# Minibinder substitutions against a universal stress protein

The target was a universal stress protein from Betaproteobacteria.

Target sequence: MYQKIFVAIDDSPTSQKALDEAIQLAKTSNAALCIAHAADESLLAQHGMGLGSYIDVDRTKQAIRDSSQALLDNAGKLAAAAGVNTETRLLEATDLRVAEQIAHGAEAFGADLIIVGTHGRRGFARLLVGSVAENLVRIAHTSLLMVRL

Starting minibinder sequence: ELLRIMEEIARSGRPAMLSFDRRTGRYRVRELPSDSEEDRRRGLEIFKRYLEEHPEAPLIVEIRPRRRR

Folding the sequences together gives this model.
């Protein structure tokens, strides 16, 4: 049924579960998988006003980009080892919010299913569903699978 | 299994939300009145309350109608 699956990941345990689920579904459906990551500079700005008073913003941005590429590379290896037709995509921070970047990337890929974790890297434990996932419920035009721990 | 349930709901042509527990195979489906932003938002809030009561339900799926256009 599903032919093109788009999974958005970050460096979180919930995201690992989402990736595992995406790989399993793509394998079962013989679907193409796109693994994407949006570097969330709003996370740095929101929490980083406390961090930003003693860290270099430019160096932090470079570190985010480097870790984002490593995350995608590792995820791509896992999917390839499972025999899934896979590509990776780094969604650059732009004038779009993270959820909008994910929705746009999924549409550009032609996805018929989007998979995300319920929480991102920040893990606001008092929330049942993180803001990125909540926004995707509102704005995405394709089916959405939200994976929690 | 999850993929089969998702395909059945998608085939119905109605938007829905599904909670699925992979360990037990238990699931809960709620059809949405429409595919509008407001109905999707309300559906999510209802499922959030359900998840609070059932922390063992690890997946939430929002299923859109099959494309016909």
């Amino acid at each position: 049924m599903y032919q093109k699956i788009f999974v958005a990941i970050d460096d979180s345990p919930t995201s690992q579960k989402a990736l595992d689920e995406a790989i399993q579904l793509a394998k079962t459906s013989n679907a193409a998988l796109c693994i994407a990551h949006a570097a969330d500079e709003s996370l740095l700005a929101q929490h980083g006003m406390g961090l930003g008073s003693y860290i270099d913003v430019d160096r932090t941005k470079q570190a985010i980009r480097d870790s984002s590429q490593a995350l995608l590379d590792n995820a791509g290896k896992l999917a390839a080892a499972a025999g899934v037709n896979t590509e990776t995509r780094l969604l650059e921070a732009t004038d779009l919010r993270v959820a909008e970047q994910i929705a746009h990337g999924a549409e550009a890929f032609g996805a018929d299913l989007i998979i995300v974790g319920t929480h991102g890297r920040r893990g606001f434990a008092r929330l049942l569903v993180g803001s990125v996932a909540e926004n995707l419920v509102r704005i995405a035009h394709t089916s959405l699978l939200m994976v929690r721990l | 299994e999850l993929l089969r349930i998702m395909e059945e709901i998608a085939r119905s042509g109605r938007p829905a939300m599904l909670s699925f527990d992979r360990r037990t195979g238990r699931y809960r489906v709620r059809e949405l009145p429409s595919d509008s932003e407001e109905d999707r938002r309300r559906g999510l809030e209802i499922f959030k309350r359900y998840l609070e009561e059932h922390p063992e339900a690890p997946l939430i799926v929002e299923i859109r109608p099959r494309r016909r256009r």

All structures and binding outcomes here were computed predictions, not measurements.

## The loops and strand 3

The R22D variant was predicted to bind less tightly than its parent, the starting design. In the parent, binder loop residue R22 formed a salt bridge with target E21. The variant could not be placed reliably on the target, plausibly because aspartate turned an attractive charge pair into a repulsive one. The substitution was dropped.

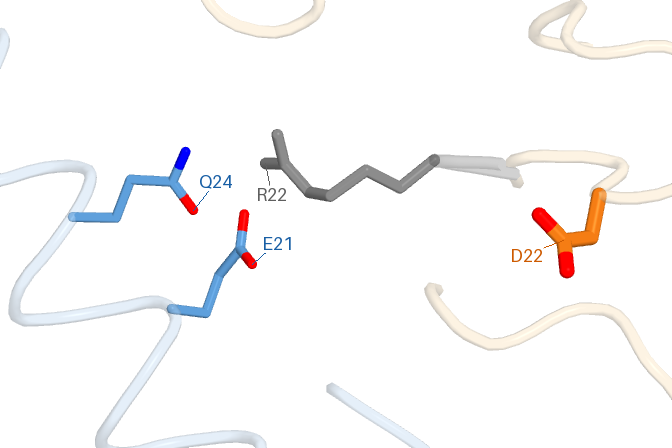
R22D overlaid on the parent's pose near target E21 and Q24, with the old side chain in gray, the new one in orange and target residues in blue. Throughout, dashed lines are the polar contacts of just the one model drawn; the text goes by what most predictions agree on, which may be fewer bonds.

Adding R11L, V61H and R64Y together made predicted binding far weaker, and none was kept. Binder R11 in helix 1 had lacked a lasting contact, and V61 in strand 3 had only grazed target L144 and L145. Binder loop residue R64 had done more, hydrogen bonding to the backbone of target A140, resting against T142 and bonding through its own backbone to S143. The variant's binding mode was uncertain. Losing that arginine or putting a polar histidine beside the target leucines could each have hurt, but the effects were not separated.

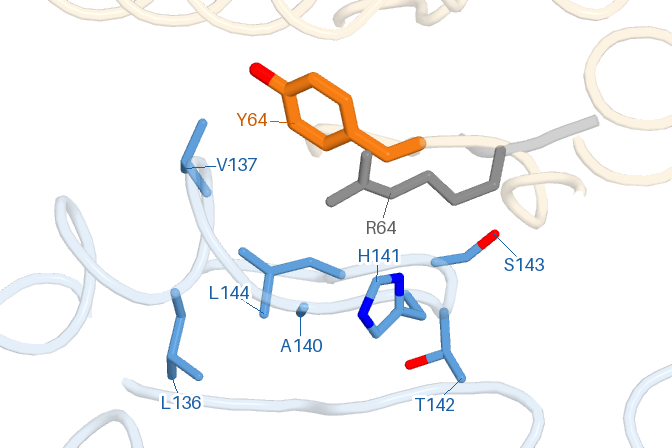
R64Y overlaid on the parent's pose, with target L136, V137 and A140 through L144.

## Helix 2

The R40Y variant fell far short of the parent in modelled binding. From binder helix 2, R40 had hydrogen bonded to the backbone of target V137 and R138 while lying against R138. Arginine suits backbone carbonyls near the end of a helix, offering several hydrogen bond donors on a flexible stalk. Tyrosine probably could not reproduce that arrangement. No dependable complex emerged, and R40 stayed.

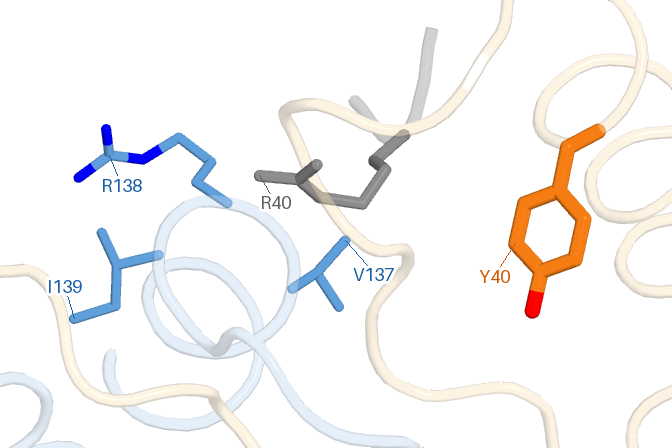
R40Y superimposed on the parent's pose beside target V137, R138 and I139.

Introducing K48Y sharply lowered predicted affinity. Farther along helix 2, binder K48 had leaned on target L128 and V129 and formed a salt bridge with E134, using both its hydrocarbon chain and its charged tip. The variant had no trustworthy placement. Tyrosine offered nonpolar surface, but its bulk and lack of positive charge likely fitted this mixed site poorly. Lysine was retained.

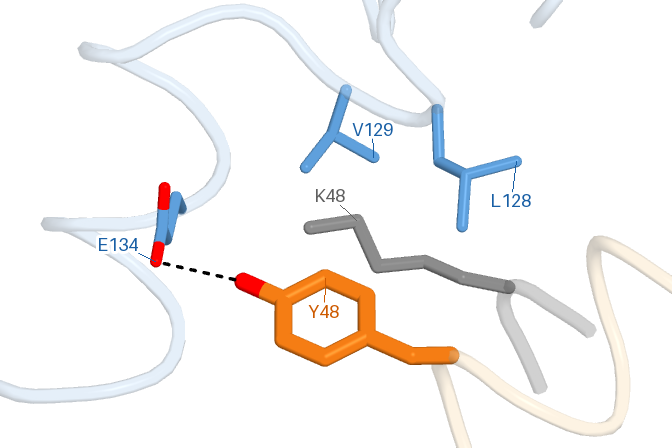
K48Y with target L128, V129 and E134.

## Helix 1

Benchmarked against the parent, the L2R variant ranked lower for predicted binding and was set aside. Binder L2 in helix 1 had made only glancing contact with target E21. An arginine might have paired with that glutamate, but the variant's position on the target was unresolved. So slight an original contact did not explain the loss.

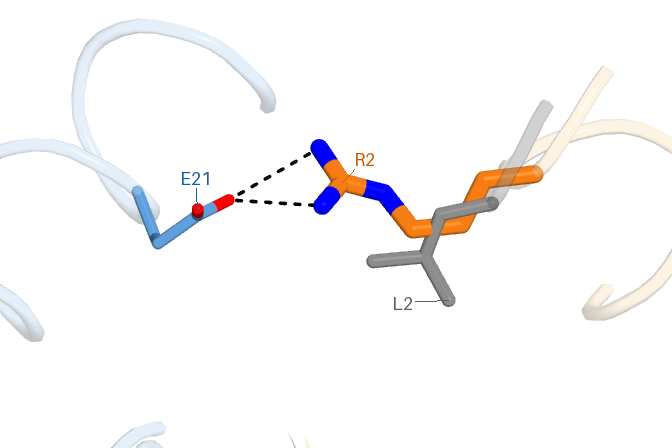
L2R beside target E21.

The R11E variant was expected to bind more tightly than the parent, and it became the new parent. Neither arginine nor glutamate at this helix 1 position held a persistent contact with the target. Elsewhere on the helix, binder L3 gained packing against target S29, and binder E7 against target Y2. The charge reversal may therefore have acted indirectly, by adjusting how the helix sat or changing the electrostatics around it.

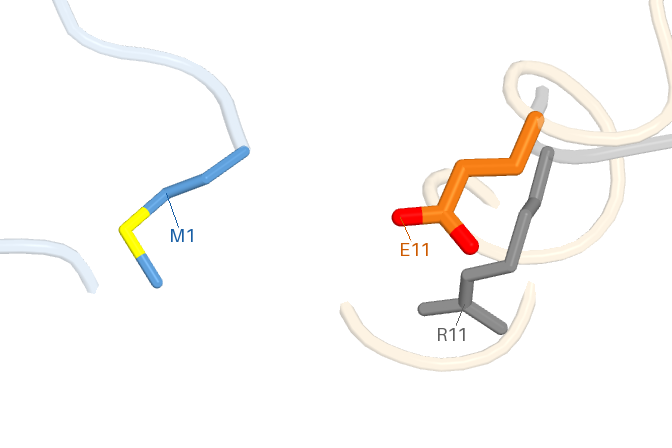
R11E with target M1.

## Strand 3 and position 40 of helix 2

Adding I63V to the R11E parent made little difference to computed binding. Both side chains at this strand 3 position only brushed target Y2 and S143, so the extra carbon of isoleucine apparently contributed little. The backbones of binder H54 and A57 gained hydrogen bonds to target R148, while binder E7 lost its packing against target Y2. The parent was unchanged.

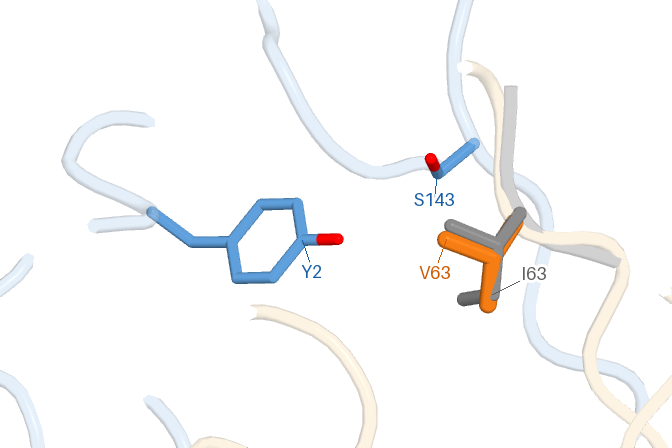
I63V near target Y2 and S143.

In the predictions, the R40W variant underperformed the parent by a wide margin and was discarded. It removed the arginine that had bonded to the backbone of target V137 and R138, and no convincing bound arrangement was found. As with tyrosine, a rigid aromatic side chain seemed unable to supply the reach and hydrogen bonding geometry that this site favored.

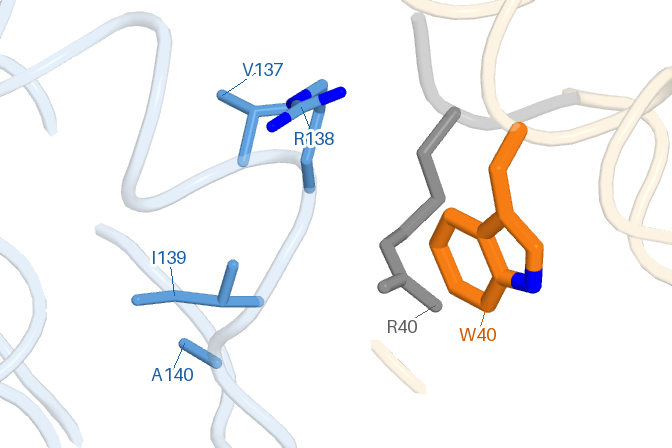
R40W with target V137, R138, I139 and A140.

Introducing E62Y left predicted affinity about where it was. Binder position 62 in strand 3 paired with target L144 through a hydrogen bond between backbones, which survived the change of side chain. Binder E7 lost its packing against target Y2, and binder R64 lost hydrogen bonds to the backbone of target A140 and T142, without an evident net cost. The substitution was not carried forward from this variant.

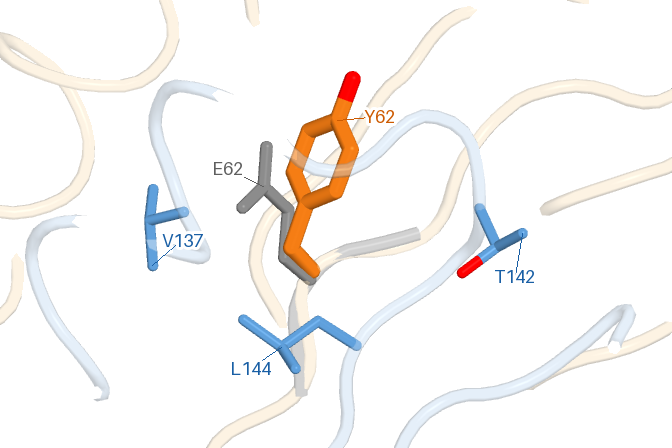
E62Y alongside target V137, T142 and L144.

Compared with the parent, the variant combining R40P, P58A and I63V ranked far lower for predicted binding and gave no reliable complex. Binder R40 had bonded to the backbone of target V137 and R138, binder P58 had paired backbones with target R148, and binder I63 had been marginal. Proline at 40 was a reasonable suspect, since it removed the arginine's donors and tends to disrupt helices. I63V alone had been neutral, but P58A was not isolated and could have contributed. The set was dropped.

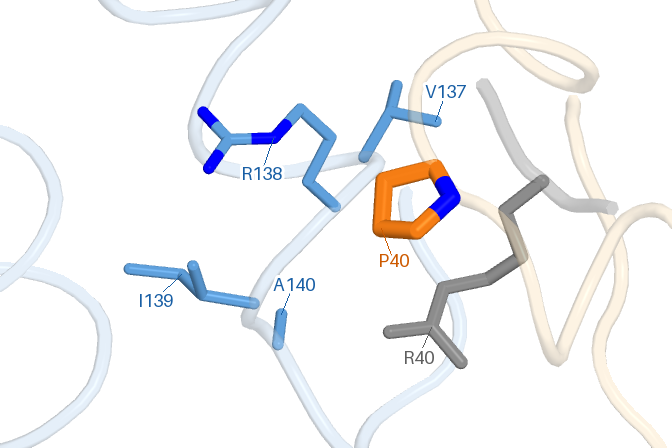
R40P laid over the parent's pose, with target V137 through A140.

## Around target K17, E21, R138 and R148

The variant carrying L2I, R22H and A57S was predicted to bind much less tightly than the parent and was not kept. Binder L2 had only skimmed target E21, as binder loop residue A57 had target R148, whereas binder R22 had supplied the salt bridge to target E21. The new contacts could not be established. Histidine is shorter than arginine and mostly uncharged, so a lost salt bridge would fit both this result and R22D, although the other substitutions may have shared responsibility.

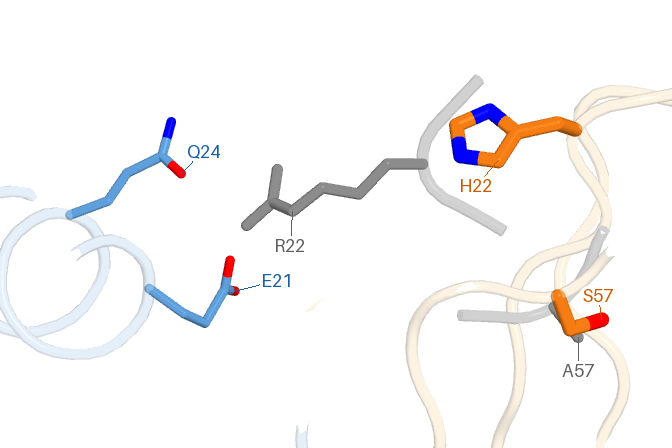
R22H and A57S overlaid on the parent's pose, with target E21 and Q24.

Adding R41Q, P58E and E62Y made modelled binding tighter, and all three joined R11E in the parent. In binder helix 2, Q41 settled against target R138, which the old arginine had hardly reached. In strand 3, binder E58 kept the backbone pairing with target R148 and added a salt bridge to target K17, while binder Y62 preserved the pairing with target L144.

Binder R40 also gained packing against target R138 and a hydrogen bond to the backbone of A140. Meanwhile, binder R64 lost its bonds to the backbone of target A140 and T142, and binder L3 lost contact with target S29. Less repulsion near target R138 and the new charge pair were both plausible benefits, but no single substitution could be credited.

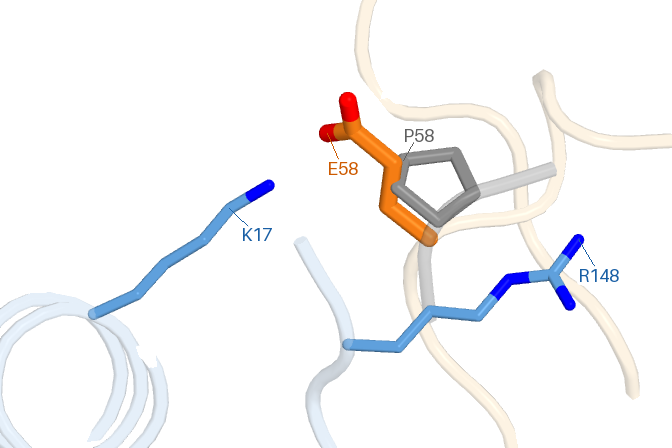
P58E with target K17 and R148.

## Strand 3 and the loop leading into it

The V61I variant trailed the new parent in predicted binding, so valine stayed. Either side chain at binder position 61 rested against target L145. With isoleucine, however, nearby binder L59 lost its own contact with that leucine, while binder L3 gained one with target T28. The larger side chain may have crowded a patch that valine had shared comfortably with its neighbor.

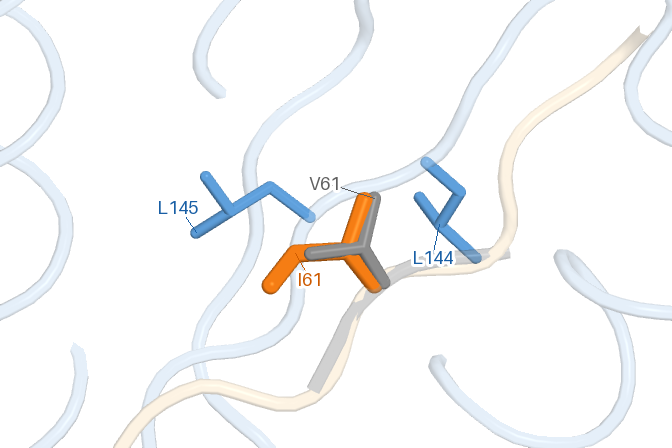
V61I beside target L144 and L145.

Introducing E58N roughly preserved computed affinity, and the parent kept E58. Asparagine maintained the backbone hydrogen bond with target R148 but gave up the salt bridge to target K17, and binder L3 again picked up target T28. This suggested that the salt bridge was dispensable, and it cautioned against attributing the earlier three-substitution gain to that charge pair.

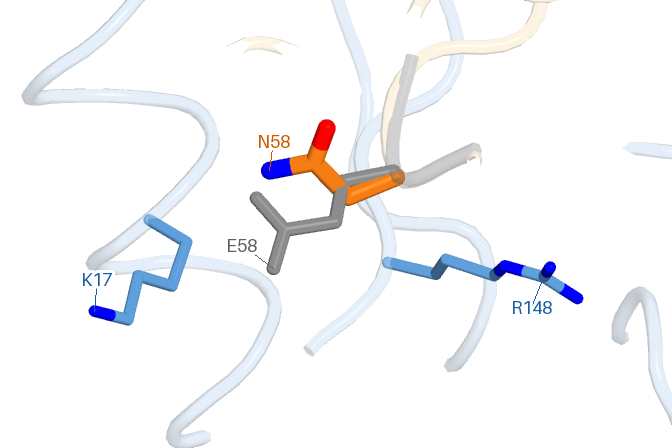
E58N near target K17 and R148.

Set against the parent, the Y62F variant ranked lower for modelled binding and was dropped. Removing the hydroxyl left the backbone bond to target L144 intact. Binder L3 even gained contact with target T28, and binder R64 a hydrogen bond to the backbone of target A140, so the contacts did not account for the decline. Since glutamate and tyrosine had performed alike earlier, a polar side chain tip may have been preferable here.

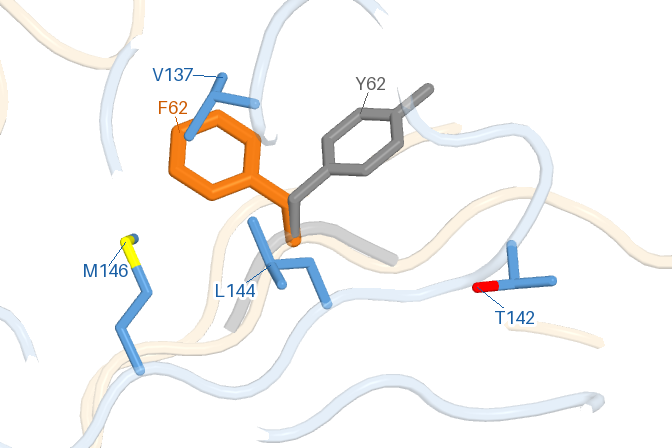
Y62F with target V137, T142, L144 and M146.

The A57E variant was predicted to hold the target more tightly than the parent, and the substitution was carried forward. This binder loop position hydrogen bonded through its backbone to target R148 both before and after. The gains lay nearby, where binder L51 came to rest against target L128 and binder E58 against target R148. Added negative charge near the target arginine may have helped seat the loop, although E57 formed no salt bridge in the model.

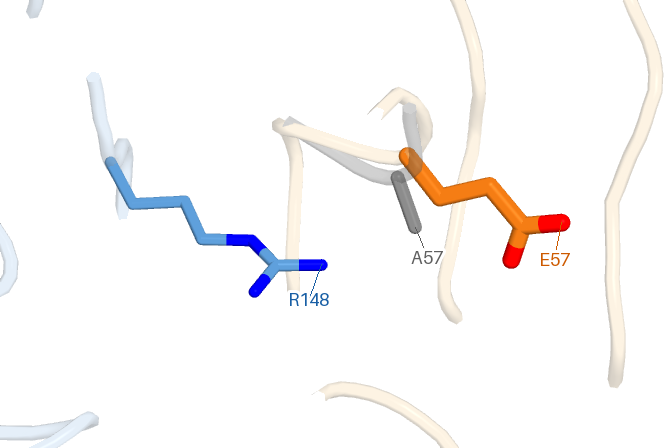
A57E beside target R148.

Adding L59A made expected binding much weaker, and leucine was retained. From strand 3, binder L59 had nestled against target E21, L145 and V147, whereas alanine made only faint contact with target L145 and M146. Binder K48 and L51 also lost their packing against target L128, and L51 its backbone bond to target R148, though binder E52 gained contact with target L128. The leucine appeared to be a hydrophobic anchor whose removal unsettled helix 2 as well.

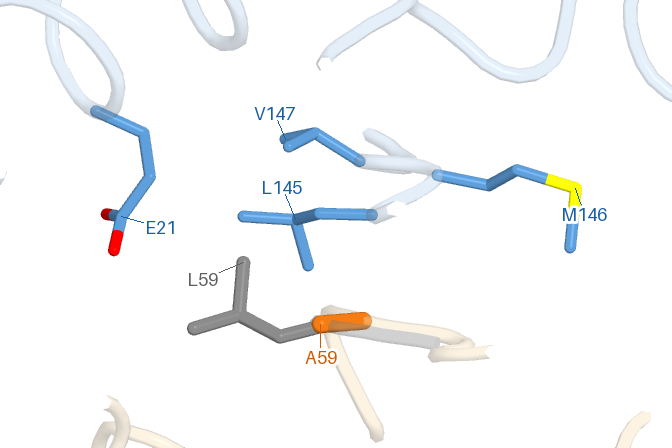
L59A with target E21, L145, M146 and V147.

## Helix 2 beside target R138

The E37D variant underperformed the parent in computed binding and was not adopted. Binder E37 had lain against target R138, but aspartate, one methylene shorter, scarcely reached it. Binder R40 lost its hydrogen bond to the backbone of target A140 as binder R64 gained one, and binder L51 lost contact with target L128. With charge conserved, side chain length was the likely difference.

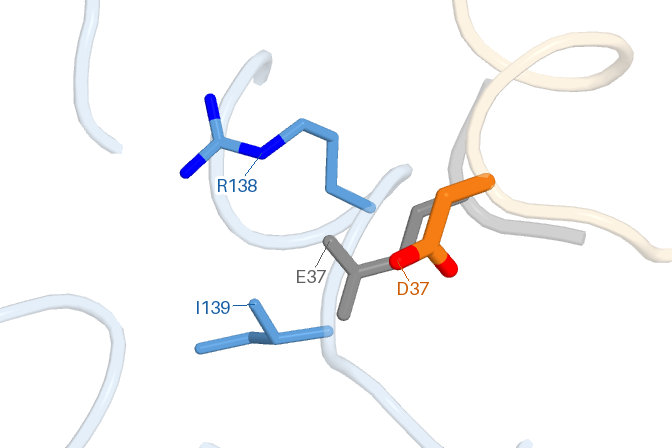
E37D near target R138 and I139.

## The whole interface

The best design carried R11E, R41Q, A57E, P58E and E62Y. It ranked far above the starting design for predicted binding, and its interface was modelled with confidence.

Final minibinder sequence: ELLRIMEEIAESGRPAMLSFDRRTGRYRVRELPSDSEEDRQRGLEIFKRYLEEHPEEELIVYIRPRRRR

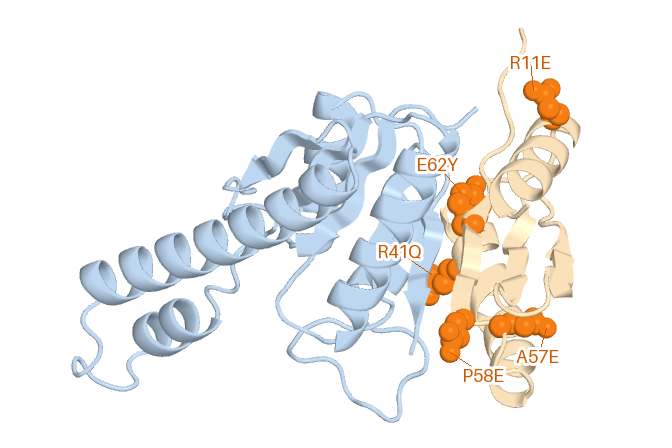
The final complex, with the target in pale blue, the binder in pale orange and side chains that differ from the start as orange spheres.

The predictions favored a binder whose strand 3 paired with the target's strand, joining the backbones of binder positions 58, 60 and 62 to target R148, M146 and L144. Along that binder strand, they called for a substantial hydrophobic side chain at 59, valine over isoleucine at 61 and tyrosine over phenylalanine at 62. Position 58 accepted glutamate or asparagine, and 63 isoleucine or valine. Binder L3, M6 and E7 covered the area around target Y2, and binder L44 met target E134 and V137, though these were never varied.

Around the strand, the models favored long, charged binder side chains: R40 for the target backbone at V137, R138 and A140, K48 for target L128, V129 and E134, R22 for target E21, and E37 for target R138. Glutamate was preferred at binder positions 11 and 57, apparently for indirect reasons, while Q41 was supported only as part of a combination. The binder changes to avoid, on these predictions, were aromatic replacements at 40 or 48, a negative charge at 22, arginine at 2, and shorter side chains at 37 or 59.